Researcher: The target is barstar (barnase inhibitor) from Curtobacterium.

Target sequence: MPMGREKLKALKVELGGPIESEGEVSLRLDGKRCRTRADFLREIGVALQFPPYYGANWDALEECVHDLTWLPDAHVNLVVENADQLLVSDPERELDIFVDVLRAGTEWQRALTMHLGGNSSGRISTAFAALLEGQCSSWRAE

Starting minibinder: SRLLDEALDFIRNYKDYGLSYEDIRDLVRQAKRSGKFSEAELIEILEAYRDFRKRYKAERRAAQ

Folding the sequences together gives this model.
């Protein structure tokens, strides 16, 4: 029935709420707290405010990092301080897995930017090359 | 609550209402910013949205 959107509009009017906010939101991740896989998966869930159903594993991260509906509608910036420390205590393939998780997005995902702070040359720039070059539809790196 | 039940109904039965992915995404975002739901109620909405996204992806793959 064509009434589905009319019924949805009625619910949305009753919910109300503030006008959709403009601009950007910045959330912080400290690479010094993310040196192992377990610490990283925990810390990124805190930084991006993941709901309680997040199980702190790569599959859970992929599901949550491409949802983010609990965050404001604004452009999301994930500022990664000390990025050179990310996953440094684990095999390099763990960092590649993280990049693959970010690259798994779809075109209807919101635009998201990861800012790689600290000394991000070498290992980090190699792993994040596609995102740094803007070759992904959702997540990109700077 | 009635608002929760209505929101969940739209999310779970979106096809019966002829709603798009974007309609559901926007509903969930508005529910969050509305201030009308407890933390527990918001978690229920987010879980329903999670299930919606999985179902939507599966249905798209089946259509190819």
């Amino acid at each position: 029935m064509p009434m589905g959107r009319e019924k949805l509009k009625a619910l949305k009017v009753e919910l109300g709420g503030p006008i959709e906010s403009e601009g950007e939101v910045s959330l912080r991740l400290d690479g010094k707290r993310c040196r192992t896989r377990a610490d990283f998966l925990r810390e990124i869930g805190v930084a991006l405010q993941f709901p309680p159903y997040y199980g702190a594993n790569w599959d859970a991260l992929e599901e949550c990092v491409h949802d983010l509906t609990w965050l404001p509608d604004a452009h999301v910036n994930l500022v990664v301080e000390n990025a050179d420390q990310l996953l440094v205590s684990d095999p390099e393939r763990e960092l590649d897995i993280f990049v693959d998780v970010l690259r798994a997005g779809t075109e209807w995902q919101r635009a998201l930017t990861m800012h790689l702070g600290g000394n991000s040359s070498g290992r980090i720039s190699t792993a994040f090359a596609a995102l740094l070059e803007g070759q992904c539809s959702s997540w990109r790196a700077e | 609550s009635r608002l929760l039940d209505e929101a969940l109904d739209f999310i779970r039965n979106y096809k019966d209402y002829g709603l798009s992915y974007e309609d559901i995404r926007d509903l969930v975002r508005q529910a969050k910013r509305s201030g009308k739901f407890s933390e527990a109620e918001l978690i229920e909405i987010l879980e329903a949205y999670r299930d919606f996204r999985k179902r939507y992806k599966a249905e798209r793959r089946a259509a190819q």

Modeller: All structures and outcomes here are computed predictions, not measurements.

Researcher: The first mutant combines F10L, R29K and L46Y. Binder F10 lies against target K7, L8 and L11, R29 pairs with target D73, and L46 touches target P51 and W70. Would dropping it mean missing a better binder?

Modeller: Yes, it is predicted to bind better and becomes the running best. L10 keeps K7 and L8, while Y46 meets target Y53 and W70, plausibly suiting that aromatic patch. K29 keeps the salt bridge without R29's closeness to the positive target R110. No single change can take the credit.

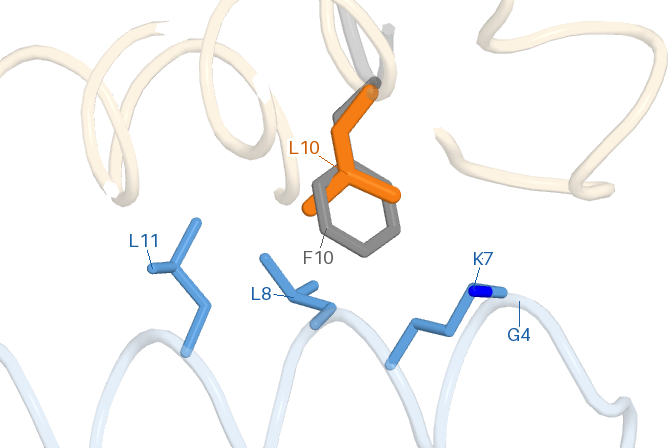
F10L is shown with target G4, K7, L8 and L11, with the old side chain gray, the new one orange and target residues blue. The close-ups each come from a single predicted structure, whose polar contacts are dashed; the text follows the consensus of the predictions, so the two can differ.

Researcher: Binder Q30, in helix 2, hydrogen-bonds to the backbone of target K12 and G16. Would Q30V make binding worse or better?

Modeller: Far worse in the prediction, with no reliable pose. Valine's side chain cannot form hydrogen bonds, which probably removes an anchor.

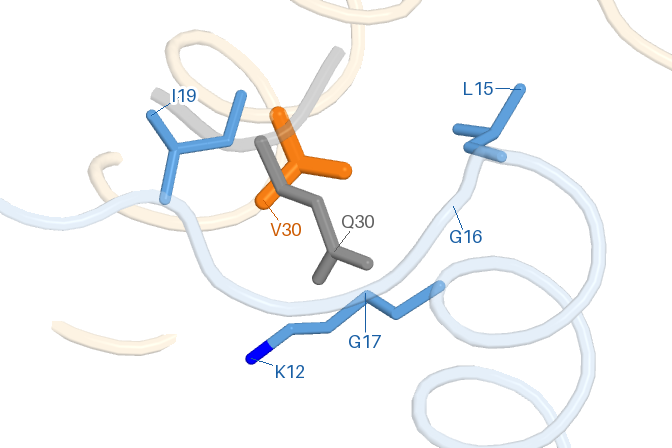
Q30V is shown with target K12, L15, G16, G17 and I19.

Researcher: Binder E47, in helix 3, rests against target Y53. Would E47L leave binding unaffected?

Modeller: No, predicted binding rises, so E47L joins the running best. Leucine touches the same tyrosine, and a hydrocarbon side chain probably suits the ring better than a carboxylate does.

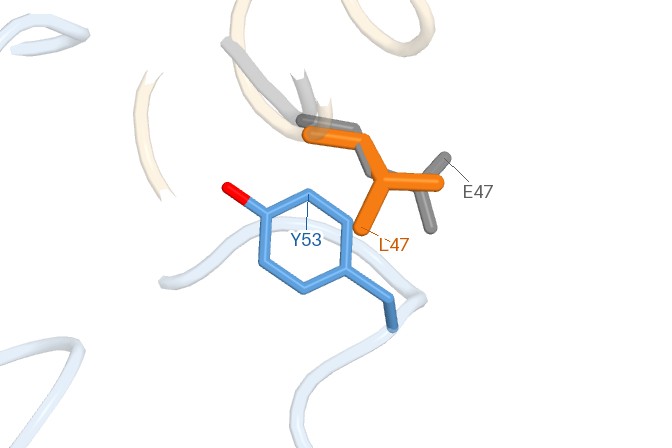
E47L is shown with target Y53.

Researcher: How do Y46I, R50F and R60I together affect recognition? Binder Y46 contacts target Y53 and W70, R50 grazes target Y53, E63 and D67, and R60 touches target W108.

Modeller: Predicted recognition suffers badly, and no dependable pose emerges. Losing the tyrosine ring or putting phenylalanine beside acidic residues could be responsible, but this mutant cannot separate the changes.

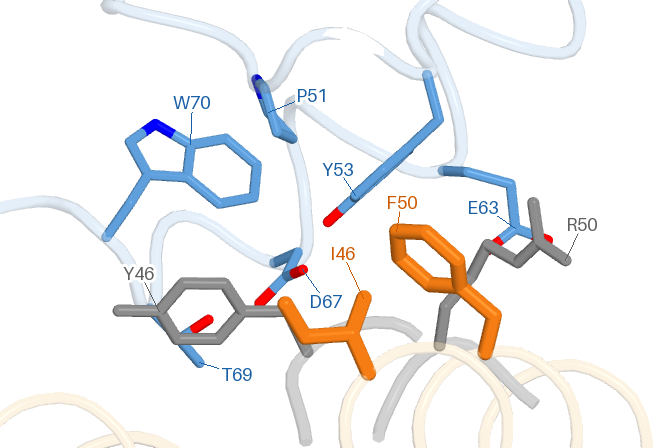
Y46I and R50F are shown with target P51, Y53, E63, D67, T69 and W70.

Researcher: Binder L10, in helix 1, now sits against target K7, L8 and L11. Does L10D give the target a stronger partner?

Modeller: No, a far weaker one is predicted, with its placement uncertain. Phenylalanine and leucine both fit here, so burying a charge against the target's leucines is the likely problem.

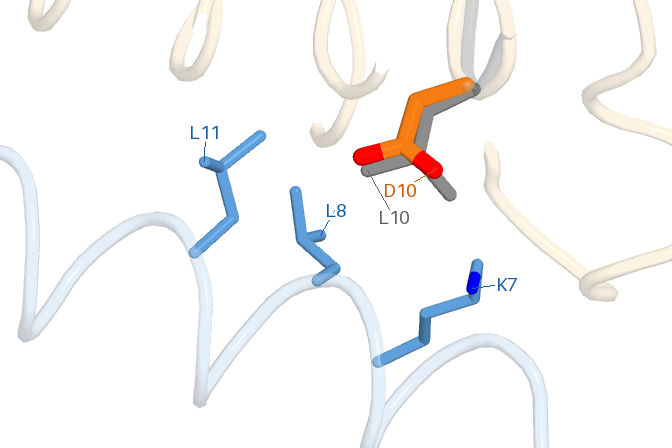
L10D, overlaid on the earlier design's pose, is shown with target K7, L8 and L11.

Researcher: Binder Y49, in helix 3, leans on target D67 and T69. Would I miss a better binder by skipping Y49H?

Modeller: Yes, predicted binding improves, and Y49H enters the running best. Histidine hydrogen-bonds to D67, and binder K29 now touches T69. The smaller polar ring seems better placed to engage the aspartate.

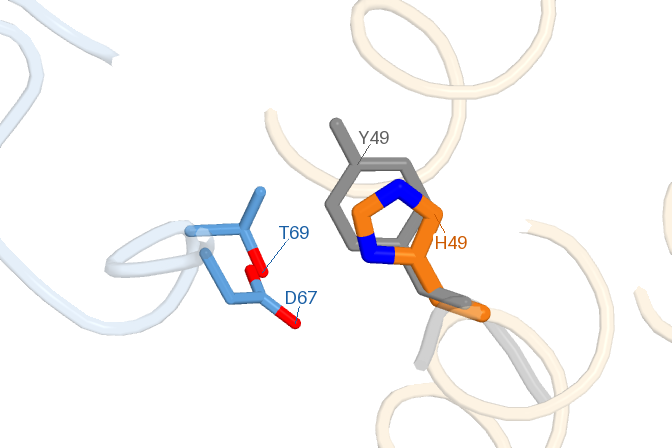
Y49H is shown with target D67 and T69.

Researcher: Binder K36, in a loop, hydrogen-bonds to the backbone of target E14 and L15. Is K36S better or worse?

Modeller: Worse, by prediction. Serine only brushes L15. Lysine probably has the reach and charge to cap the backbone carbonyls at the end of that target helix.

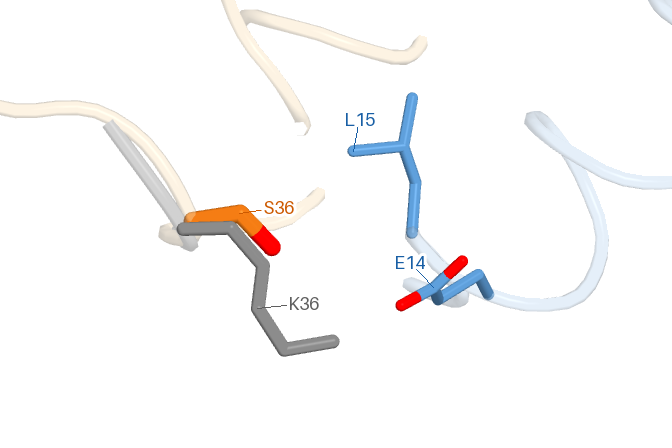
K36S is shown with target E14 and L15.

Researcher: Binder Y17, in helix 1, covers target G4 and K7. Is binding indifferent to Y17K?

Modeller: No, predicted binding drops sharply, leaving no trustworthy pose. A flat ring can lie over glycine, whereas lysine probably covers it poorly and brings positive charge near K7.

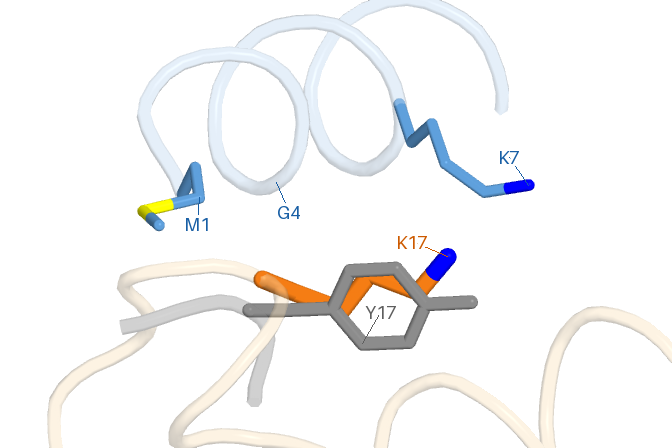
Y17K, overlaid on the earlier design's pose, is shown with target M1, G4 and K7.

Researcher: What do L3Y, R53G and R60V do to recognition? Binder L3 touches target E14, and R60 touches target W108. Binder R53 pairs with target E63, contacts D67 and hydrogen-bonds to the backbone of E63 and H66.

Modeller: Recognition is predicted to suffer. Y3 reaches L11 and L15 and hydrogen-bonds to E14, and V60 keeps W108, but G53 makes no lasting contact. Losing the arginine's network, perhaps with a loosened helix, may outweigh the gains, though no change is isolated.

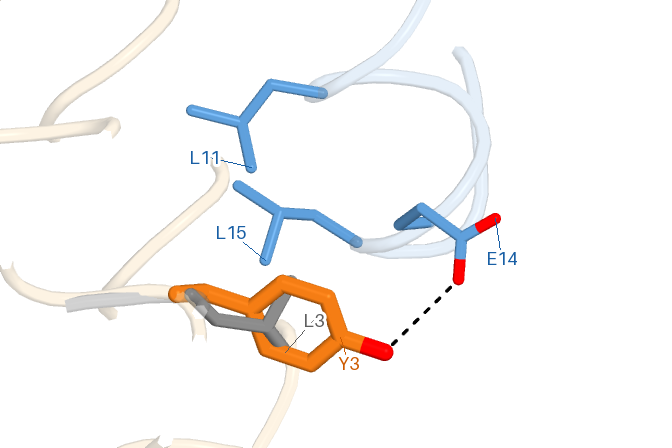
L3Y is shown with target L11, E14 and L15.

Researcher: Binder Q30 still bonds to the backbone of target K12 and G16. Does Q30S make a stronger partner?

Modeller: No, a much weaker one in the model. Serine hardly reaches K12 and L15, and those hydrogen bonds vanish. Taken with valine, this suggests the position needs length as well as polarity.

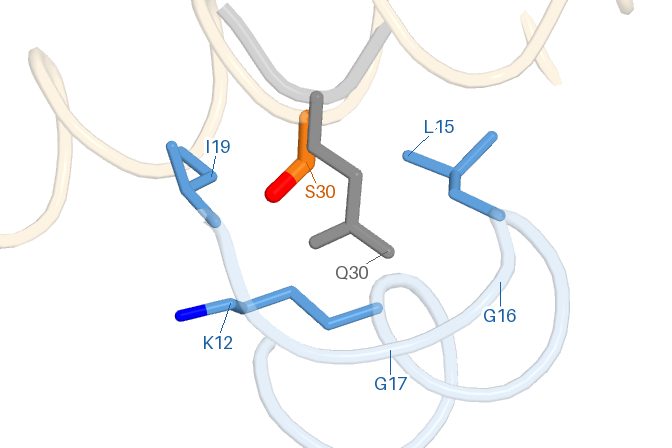
Q30S is shown with target K12, L15, G16, G17 and I19.

Researcher: I'm tempted to drop the mutant with S34E, Y56Q and K57R. Binder S34 touches target L15, while Y56 and K57 flank target W108. Would I lose a better binder?

Modeller: No, drop it; predicted binding declines steeply. R57 forms a salt bridge with target E63, but E34 and Q56 hold no stable contact, and binder Y21 also leaves W108. Uncovering the tryptophan may be costly, as may placing a charge beside L15.

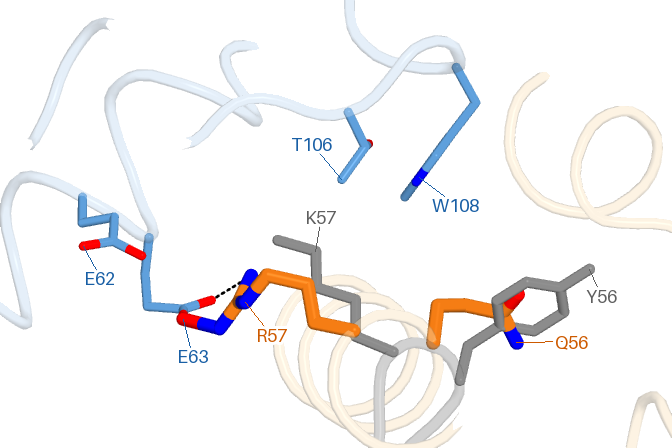
K57R and Y56Q are shown with target E62, E63, T106 and W108.

Researcher: Binder E6, in helix 1, lies against target L11, near the similarly charged E14. Would E6N hurt or help?

Modeller: It is predicted to hurt greatly, despite removing that repulsion. N6 has no persistent contact, the pose shifts, and binder R2 and L3 lose E14. Glutamate's longer side chain may help seat the helix on L11, although that hardly explains so large a loss.

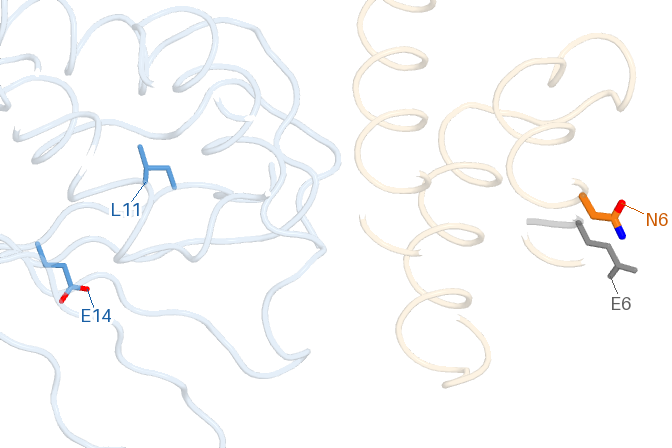
E6N is shown with target L11 and E14.

Researcher: Binder D26, in helix 2, only skims target K12. Is it true that D26E leaves binding unaffected?

Modeller: Yes, essentially unaffected in the prediction, so the running best stays. Glutamate also only skims K12, suggesting that extra length buys little here.

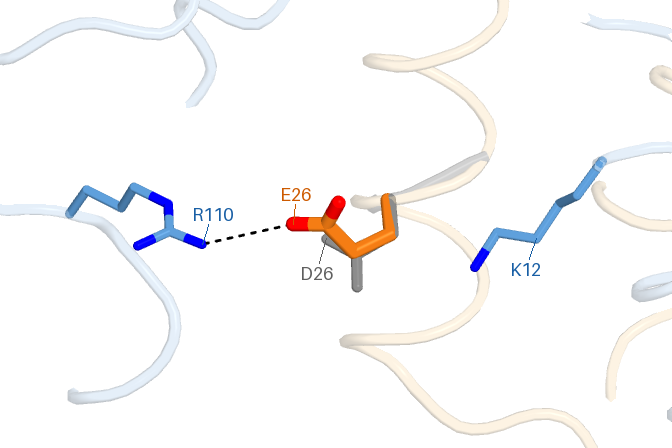
D26E is shown with target K12 and R110.

Researcher: How does recognition respond to F37L, R53K and Y56M? Binder F37 touches target L15, R53 engages target E63, H66 and D67, and Y56 rests on target W108.

Modeller: Predicted recognition falls a long way. L37 slips off L15. K53 pairs with D67 but lacks arginine's backbone hydrogen bonds, and binder H49 loses its bond to D67. M56 still touches W108. Similar side chains may miss the required reach and geometry, but the blame cannot be divided.

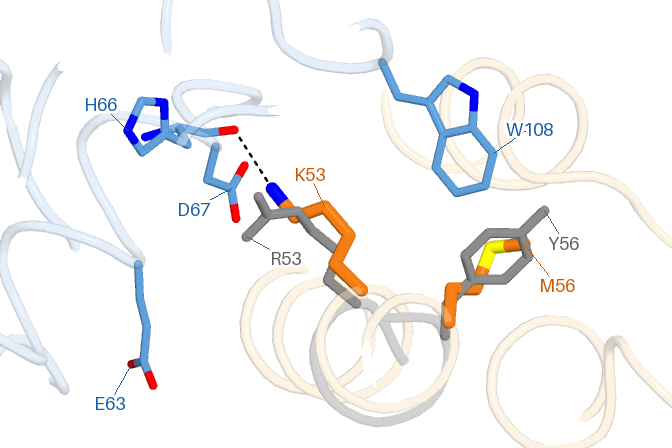
R53K and Y56M are shown with target E63, H66, D67 and W108.

Researcher: Binder Y17 still covers target G4 and K7. Does Y17F give a stronger partner than the running best?

Modeller: No, an equivalent one is predicted, and it is not adopted. Phenylalanine keeps both contacts. Set beside the lysine result, this suggests the ring matters and the hydroxyl is dispensable.

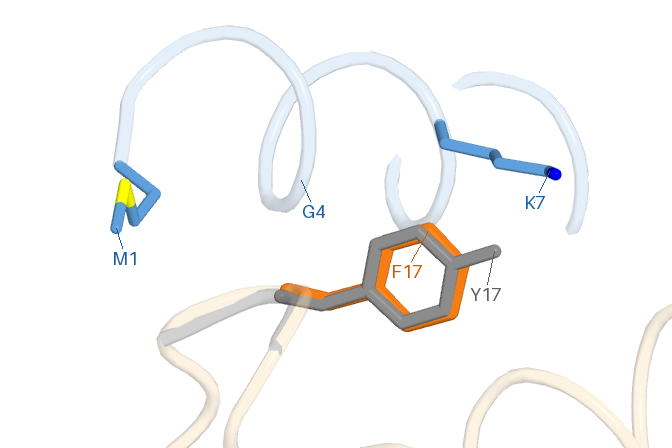
Y17F is shown with target M1, G4 and K7.

Researcher: Binder R60, near the end of helix 3, touches target W108. Would leaving out R60E cost me a better binder?

Modeller: No, it is expected to bind about the same, so R60 stays. E60 makes no regular contact, and binder Y21 loses W108 too. Tolerating a charge reversal suggests that position 60 is peripheral.

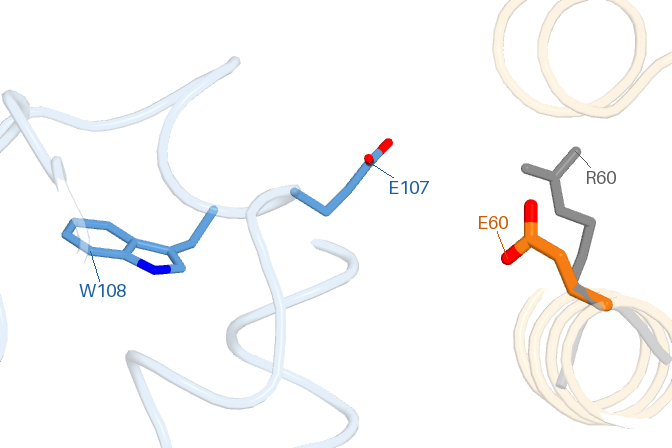
R60E is shown with target E107 and W108.

Researcher: With binder R60 still against target W108, would R60H be worse or better?

Modeller: Neither, according to the prediction, and it is not carried forward. Histidine keeps the W108 contact. Since keeping and losing it come out alike, it probably contributes little.

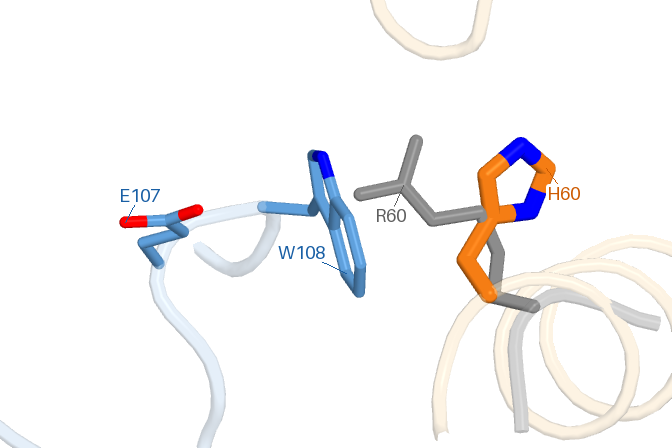
R60H is shown with target E107 and W108.

Researcher: Which design is best overall?

Modeller: The one carrying F10L, R29K, L46Y, E47L and Y49H. It is predicted to bind far better than the start, with a confidently modelled interface.

Final sequence: SRLLDEALDLIRNYKDYGLSYEDIRDLVKQAKRSGKFSEAELIEIYLAHRDFRKRYKAERRAAQ

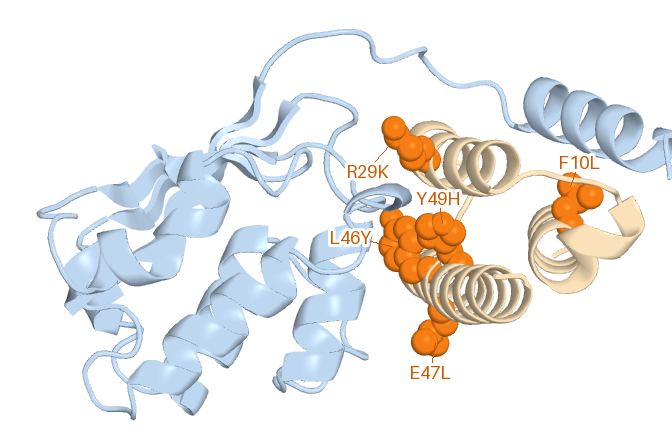
The whole final complex is shown with the target pale blue, the binder pale orange and side chains that differ from the start as orange spheres.

Researcher: What does this target want from a binder?

Modeller: Along the target's N-terminal helical stretch, the predictions favor a hydrophobic side chain at binder position 10 against L8 and L11, an aromatic ring at 17 over G4 and K7, and glutamate at 6 beside L11. Where that stretch ends, they favor long hydrogen-bond donors reaching the backbone, namely binder Q30 and K36.

From binder helix 3, they favor leucine at 47 against target Y53 and histidine at 49 bonding to target D67. Evidence from combined changes is less certain, but supports binder Y46 on the aromatic patch, K29 by target D73, R53 by target E63 and H66, and continued cover for target L15 and W108.

Binder positions 26 and 60 appear tolerant of the changes tried. The predictions argue against putting aspartate at 10 or lysine at 17, and against shortening the side chains at 6, 30 and 36.